Side-chain changes in an antibody Fv designed against bacteriohemerythrin

The helical surface of bacteriohemerythrin from Sunxiuqinia poses a mixed chemical problem: acidic and basic side chains lie among aliphatic and aromatic ones, so a binder must cover nonpolar patches without burying unpaired charges. All structures and binding effects here are computed, not measured.

Target sequence: MATANTIHWKDKYSIGNKSIDSDHMKLFEIYNQLVELVNMGYNKSTFSEALSKMTDYSIYHFKKEEEYMEKMMYPDLNMHKKEHRSYILKISYFNANFSTNNPPNALHIMKFIEEWWKTHIQKIDPEYEYFKKSNHLKVRYQTLKF

Starting Fv: VH: QVQLVQSGAEVKKPGSSVKVSCKASGGTFDLLGISWVRQAPGQGLEWMGSIRRFLGKINYAQKFQGRVTITADESTSTAYMELSSLRSEDTAVYYCARFLYGDLNHWGQGTLVTVSS VL: DIQMTQSPSSVSASVGDRVTITCRASQGILKYLNWYQQKPGKAPKLLIYAASRLQSGVPSRFSGSGSGTDFTLTISSLQPEDFATYYCQQDLHFYTFGQGTKVEIK

Structure prediction before any mutation:
Amino acid sequence: MATANTIHWKDKYSIGNKSIDSDHMKLFEIYNQLVELVNMGYNKSTFSEALSKMTDYSIYHFKKEEEYMEKMMYPDLNMHKKEHRSYILKISYFNANFSTNNPPNALHIMKFIEEWWKTHIQKIDPEYEYFKKSNHLKVRYQTLKF
Amino acid sequence: QVQLVQSGAEVKKPGSSVKVSCKASGGTFDLLGISWVRQAPGQGLEWMGSIRRFLGKINYAQKFQGRVTITADESTSTAYMELSSLRSEDTAVYYCARFLYGDLNHWGQGTLVTVSS
Amino acid sequence: DIQMTQSPSSVSASVGDRVTITCRASQGILKYLNWYQQKPGKAPKLLIYAASRLQSGVPSRFSGSGSGTDFTLTISSLQPEDFATYYCQQDLHFYTFGQGTKVEIK
Repeated sequence: MATANTIHWKDKYSIGNKSIDSDHMKLFEIYNQLVELVNMGYNKSTFSEALSKMTDYSIYHFKKEEEYMEKMMYPDLNMHKKEHRSYILKISYFNANFSTNNPPNALHIMKFIEEWWKTHIQKIDPEYEYFKKSNHLKVRYQTLKF
Repeated sequence: QVQLVQSGAEVKKPGSSVKVSCKASGGTFDLLGISWVRQAPGQGLEWMGSIRRFLGKINYAQKFQGRVTITADESTSTAYMELSSLRSEDTAVYYCARFLYGDLNHWGQGTLVTVSS
Repeated sequence: DIQMTQSPSSVSASVGDRVTITCRASQGILKYLNWYQQKPGKAPKLLIYAASRLQSGVPSRFSGSGSGTDFTLTISSLQPEDFATYYCQQDLHFYTFGQGTKVEIK
């Protein structure tokens, strides 16, 4: 019988930013609560509400990240925002269709969420921390030359 | 930091309506979930309803269905709760509270609504 | 609706005492349970979320435990500022509050 898997926080998920890492830890906690609901077989209404809770937190977190990237003048900000918008649209689509006569499979939704967040945290988010470190050195060096 | 500031106390007659406002600051209102909770004098807390603006969802407690209307104005970052057909047992402090993923983590100061003839 | 029943309705205690408040749900709610503190004339304040997670800025003497139907809030060593009314609240399916537990000076 297929089941959804929990995500345990590990050092490999850290991007080197304590505030952002804290948000990612909370997202894993919320995801793990969803896993528990799916594995227990709770009804559609309860799952839809739980999915809405995770979506709310994701929107909050994305806004915080985007403001952070904007302040550092991250050159790939617009591409990163598109990834955030695409995730929210996909989850909102799943949730809107969950109340229909032919709802999307809850395990499919959980697999999408797990894969998306693992990839986003490990491959996408670290890039703005890499840029920030590199940009601080370049900006400081160029200022001294003037 | 999110701050919620509510409209002032009101005295109402039975059969009338009241509309309480809740202005949010310190975050984007589009990302806020707002719940309305009331507390009659000496009594416990009672959830009335909630709005999630991004998801376009409004939910009302069954007890208040048909009497309560929750709305929001994005341009002013203000949520509203209107309770109609007021009676003396509606005398209470009405709170707005922000939720992020279910827990009510920031609360307005409360609005006392007194219903008396 | 999921009903939440708190026990006891009130507690008389002294500073330094260990205080335990229980909350029972009418059906299983996993860990979708929050605890609030309310002082007279003030809005409630979130203490514990997800049954056992301490809210930022809340002293470590507060702890929560439980899962399913039975939950506990514990204050390990009561302080003068802890005299208040405490509410549990489920958030699995909308919201339901317990009736409250008043913690008073003995």

Numbering runs sequentially along each chain. Binder residues are labelled heavy or light, and unlabelled residues belong to the target. Each design is made from and compared with the baseline, the best design so far.

1. Heavy F99N + Y101F alters CDR-H3, where heavy Phe99 grazes Asp56 and heavy Tyr101 rests against Ile30 and Lys53. The pair is predicted to do little to binding and is not kept. Heavy Phe101 retains those partners and adds Lys26 and Tyr57, while heavy Asn99 makes no lasting contact. The ring at heavy 101 apparently packs without needing its hydroxyl.

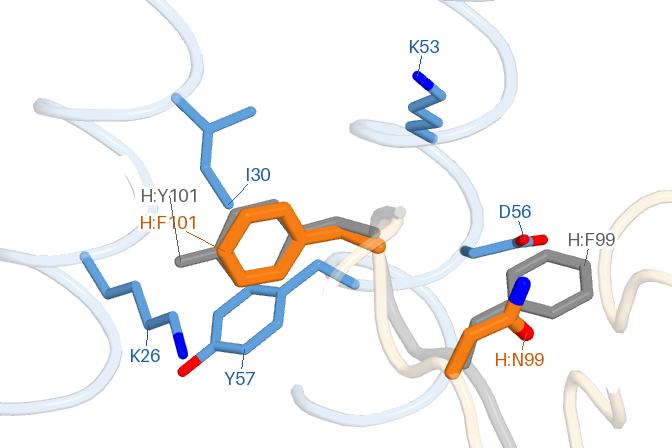
Heavy F99N + Y101F with target Ile30, Lys53, Asp56 and Tyr57; old side chains are gray, new ones orange and target residues blue. Each close-up shows one of several predicted models, with close polar atoms joined by dashes; the text counts only contacts that most of the models share.

2. Light L92T replaces a CDR-L3 leucine lying against Leu37 and Thr46. The modelled hold is neither tighter nor looser, and the baseline stays. Light Thr92 only brushes the target, but light Tyr95 gains a hydrogen bond to Glu49, which may offset the lost packing.

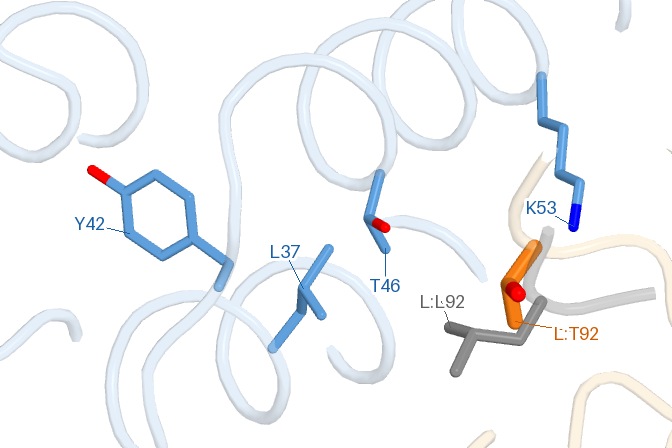
Light L92T with target Leu37, Thr46 and Lys53.

3. Heavy R52F + heavy L100I + light R53G spans three loops. Heavy Arg52 forms a salt bridge with Asp56, heavy Leu100 contacts Tyr57 and Tyr60, and light Arg53 pairs with Glu29. Predicted affinity is far lower than the baseline's. No reliable binding geometry emerges. Removing arginines that face acidic residues is a plausible cause, although no mutation is isolated.

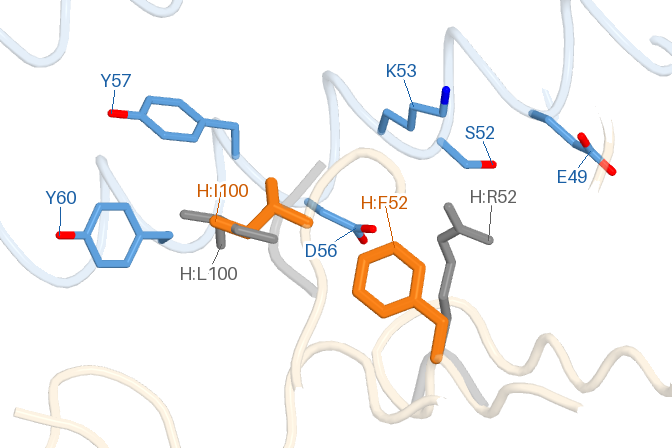
Heavy R52F + L100I, laid onto the baseline pose, with target Asp56, Tyr57 and Tyr60.

4. Light Y32D + L92K introduces charges where light Tyr32 skims Gln33, Leu34, Ala50 and Lys53, and light Leu92 meets Leu37 and Thr46. The computed interaction is greatly weakened. The Fv cannot be placed with confidence. Either charge might be costly to desolvate beside the target's leucines.

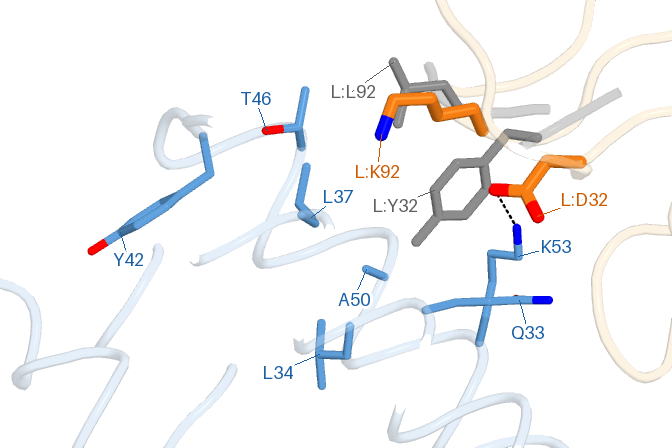
Light Y32D + L92K with target Gln33, Leu34, Leu37 and Thr46.

5. Heavy L100H + light L92N exchanges leucines that contact Tyr57 and Tyr60, and Leu37 and Thr46, respectively. The prediction is sharply reduced binding. Without a dependable pose, contacts cannot explain this, though making both patches more polar at once may sacrifice too much hydrophobic burial.

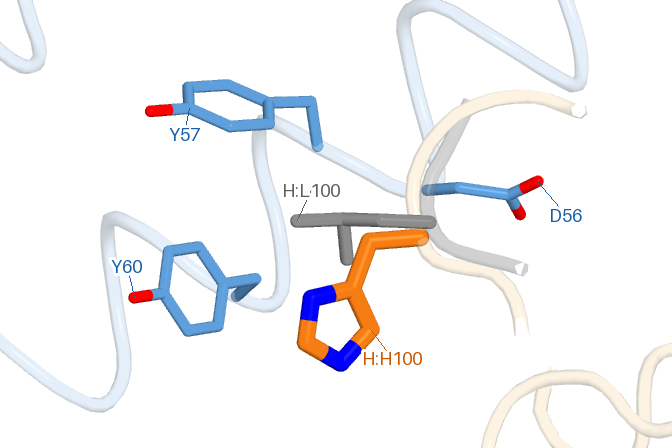
Heavy L100H with target Asp56, Tyr57 and Tyr60.

6. Heavy F54I + light L30I + light K31N changes CDR-H2 and CDR-L1. Heavy Phe54 touches Ile59 and Ile88, light Leu30 touches Glu36, Leu37 and Met40, and light Lys31 has no stable partner. The predicted hold is tighter, and this design becomes the baseline. Light Asn31 packs against Gln33 and hydrogen-bonds to it, light Ile30 keeps the leucine's partners, and heavy Ile54 retains only Ile59. The amide pairing is a likely contributor, but its share cannot be separated.

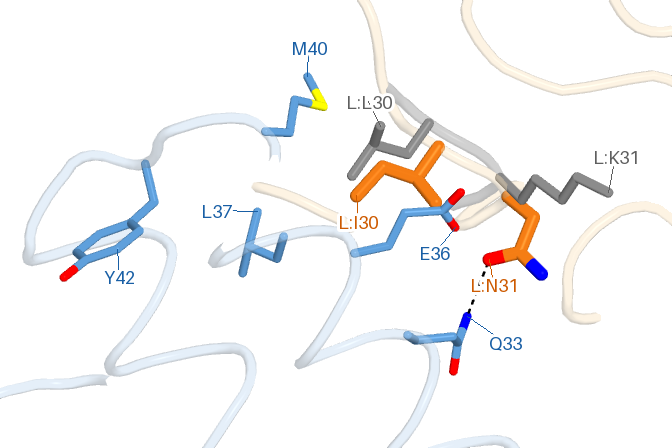
Light L30I + K31N with target Gln33, Glu36, Leu37 and Met40.

7. Heavy R52K replaces the CDR-H2 arginine that now bridges Glu49 and Asp56 and lies against Ser52 and Asp56. Expected affinity falls far below the baseline's. Heavy Lys52 keeps the salt bridges and hydrogen-bonds to Ser52, but lacks the arginine's packing. Nearby, heavy Leu55 leaves Thr55 and Ile59, and heavy Lys57 loses its bond to Ser52. Charge alone seems insufficient; the flat guanidinium group probably matters for fit.

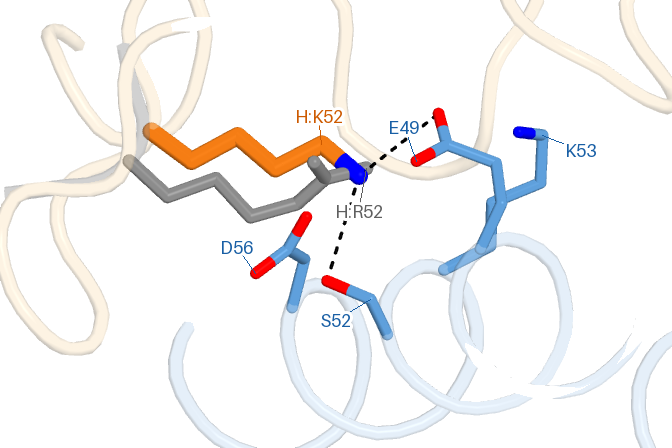
Heavy R52K with target Glu49, Ser52 and Asp56.

8. Heavy L31T + L55S affects heavy Leu31, currently without a steady contact, and heavy Leu55, which covers Ser52, Thr55 and Ile59. The modelled interaction is weakened. Heavy Thr31 reaches Tyr60, but heavy Ser55 disengages, heavy Arg52 stops packing against Asp56, and heavy Lys57 releases Ser52. A general loosening of CDR-H2 may be responsible, and either mutation could contribute.

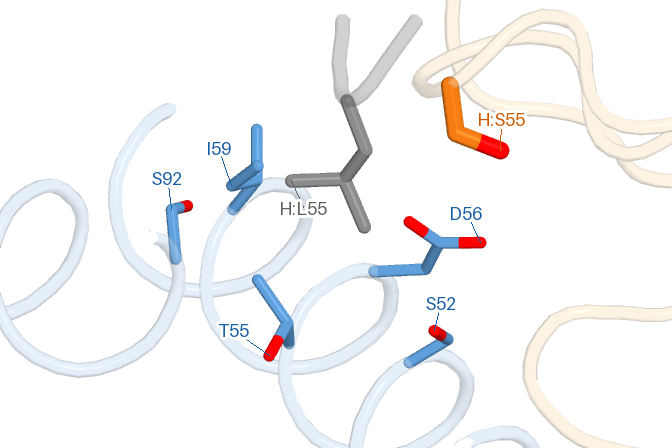
Heavy L55S with target Ser52, Thr55 and Ile59.

9. Heavy L32V + light I30V shortens heavy Leu32, which has no persistent partner, and light Ile30, which meets Glu36, Leu37 and Met40. The pair is predicted to enhance binding and is carried forward. Heavy Val32 now contacts Asp56, light Val30 keeps the same neighbours, and light His93 gains a hydrogen bond to Ser45. The compact valines may let the loops settle closer, though neither earns the credit alone.

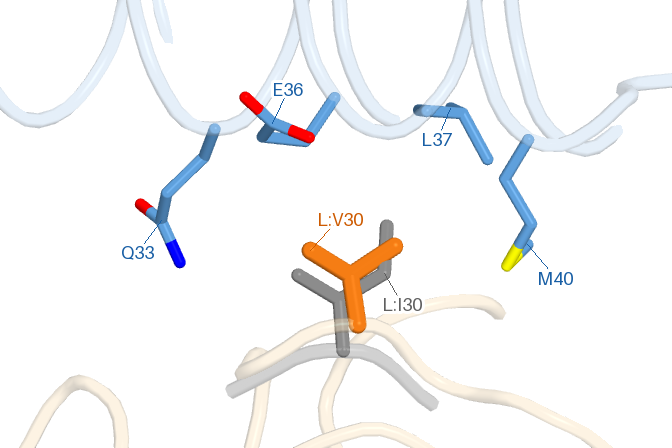
Light I30V with target Glu36, Leu37 and Met40.

10. Light L92E puts a carboxylate in place of the leucine resting on Leu37. The computed hold is far looser. No convincing complex forms. A negative charge is probably hard to accommodate beside this nonpolar side chain, where neutral threonine is tolerated.

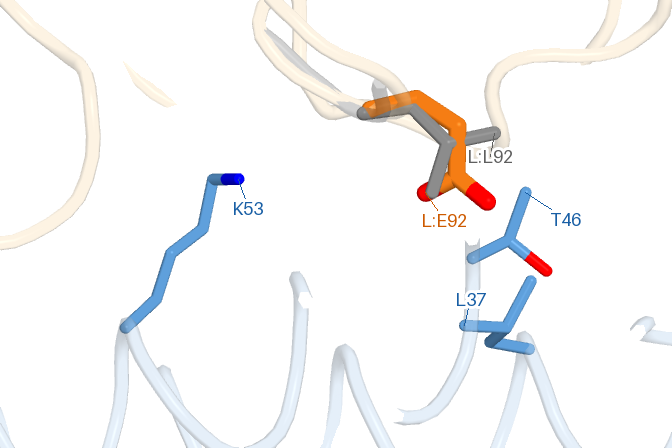
Light L92E, laid onto the baseline pose, with target Leu37, Thr46 and Lys53.

11. Heavy I54Y returns an aromatic ring to a position touching Ile59. Predicted affinity is about the same, so the baseline stands. Heavy Tyr54 also contacts Ile59 alone, suggesting that the extra bulk and hydroxyl find nothing useful to do.

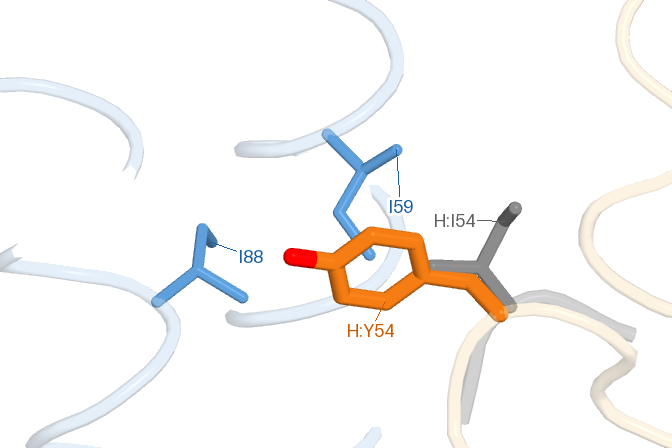
Heavy I54Y with target Ile59 and Ile88.

12. Heavy F99Y + light Y49F adds a hydroxyl to a ring grazing Asp56 and removes one from a framework ring lying against Lys26. The interaction is predicted to weaken. Heavy Tyr99 skims Lys53 and light Phe49 adds Glu29, while heavy Arg52 loses packing with Asp56, and heavy Leu55 with Thr55 and Ile59. The cost may be an indirect shift of CDR-H2, arising from either mutation.

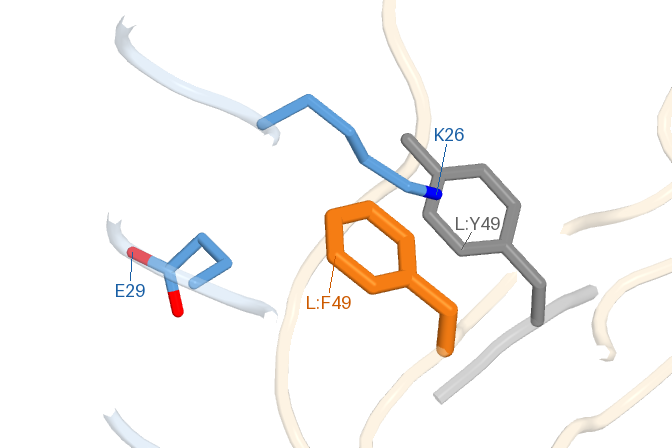
Light Y49F with target Lys26 and Glu29.

13. Heavy T28V + light G28A + light L92K changes a threonine hydrogen-bonded to Glu67, a glycine just reaching Met40 and the leucine on Leu37. The combination reduces predicted binding. Heavy Val28 cannot make the side-chain hydrogen bond, light Ala28 has no regular contact, and light Lys92 meets Thr46 instead of Leu37. These losses plausibly outweigh a salt bridge gained between light Asp91 and Lys53.

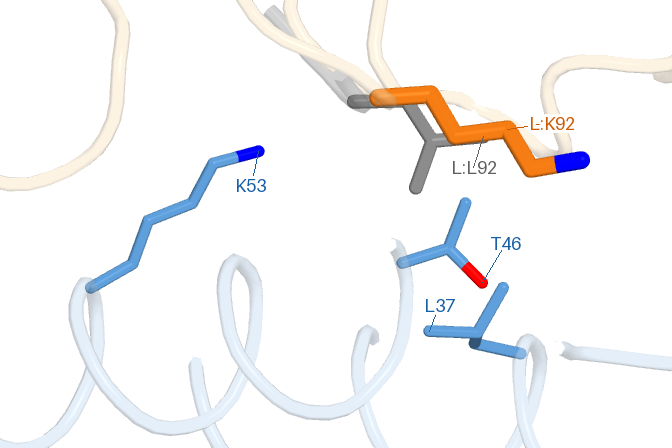
Light L92K with target Leu37, Thr46 and Lys53.

14. Heavy G33A adds a methyl group at a CDR-H1 position with no consistent target contact. The modelled hold is far tighter, and this design becomes the baseline. Heavy Ala33 itself only grazes Asp56. Around it, heavy Val32 gains Ile59, heavy Leu100 trades Tyr57 for Asp56, and heavy Tyr101 leaves Lys53 and hydrogen-bonds to Glu29. Direct contact hardly explains so large a gain; alanine may restrict the backbone and reposition neighbouring residues.

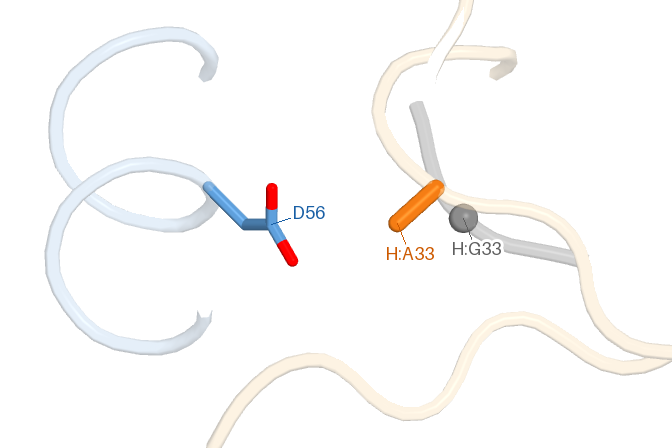
Heavy G33A with target Asp56.

15. Heavy F29L + L55P replaces a phenylalanine against Lys63 and a leucine against Thr55 and Ile59. Expected affinity roughly matches that of the baseline, which is retained. Neither new residue keeps a steady contact, and heavy Lys57 loses Ser52, while light Val30 regains Met40. The contacts do not explain the even result, but it suggests that packing at heavy 55 is dispensable here.

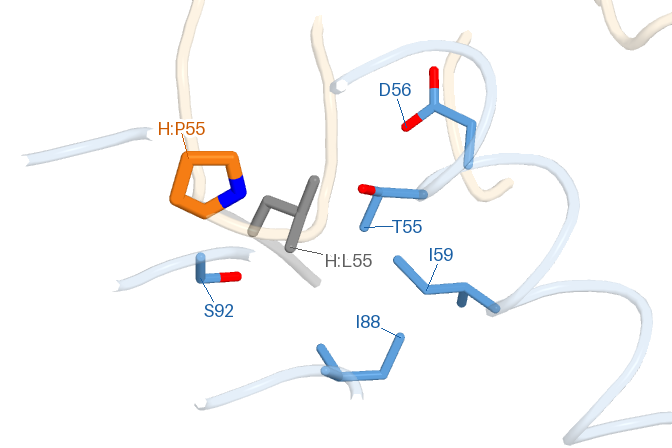
Heavy L55P with target Thr55, Asp56 and Ile59.

16. Heavy D30N + L100V changes an aspartate with no stable partner and the leucine contacting Asp56 and Tyr60. The computed interaction is preserved, and the baseline stays. Heavy Asn30 remains unengaged, and heavy Val100 meets Asp56 and Tyr57. A smaller aliphatic residue apparently serves by exchanging one tyrosine partner for another.

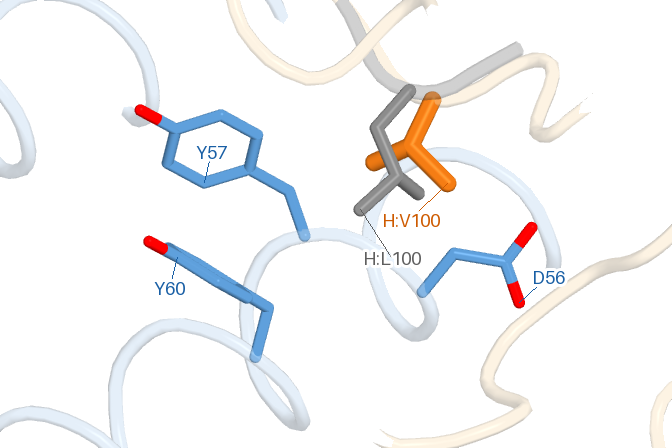
Heavy L100V with target Asp56, Tyr57 and Tyr60.

The best design overall is design 14, predicted to bind far better than the start and with a confidently modelled interface. It carries heavy L32V + G33A + F54I and light L30V + K31N.

Final Fv: VH: QVQLVQSGAEVKKPGSSVKVSCKASGGTFDLVAISWVRQAPGQGLEWMGSIRRILGKINYAQKFQGRVTITADESTSTAYMELSSLRSEDTAVYYCARFLYGDLNHWGQGTLVTVSS VL: DIQMTQSPSSVSASVGDRVTITCRASQGIVNYLNWYQQKPGKAPKLLIYAASRLQSGVPSRFSGSGSGTDFTLTISSLQPEDFATYYCQQDLHFYTFGQGTKVEIK

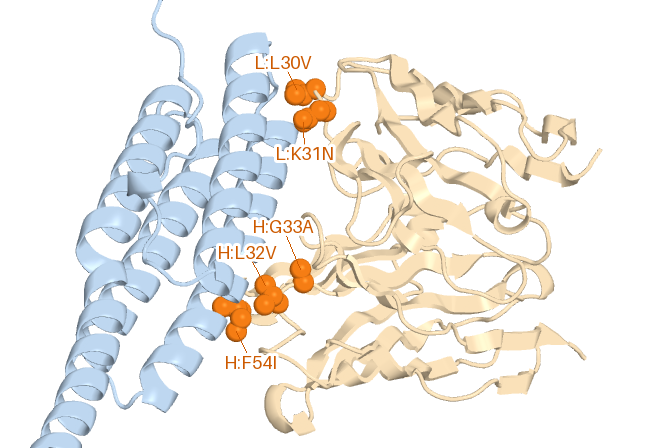
The final complex, with the target pale blue, the binder pale orange and side chains that differ from the start as orange spheres.

Against this target, the predictions favor arginine at heavy 52, pairing with Glu49 and Asp56, surrounded by modest nonpolar side chains. These include valine at heavy 32 against Asp56, Ile59 and Tyr60, leucine or valine at heavy 100, and especially alanine rather than glycine at heavy 33. Isoleucine suffices at heavy 54 to cover Ile59, and an aromatic ring at heavy 101 covers Ile30. On the light chain, they favor a small aliphatic residue at 30 and leucine at 92, both beside Leu37, with asparagine at light 31 facing Gln33; threonine is also tolerated at light 92. Polar links from heavy Thr28 to Glu67, heavy Asp103 to Lys26 and light Arg53 to Glu29 also appear in the modelled interface, though none is tested alone. The predictions argue against replacing heavy Arg52, even with lysine, against charge at light 92, most clearly glutamate, and against making heavy 100 and light 92 polar together.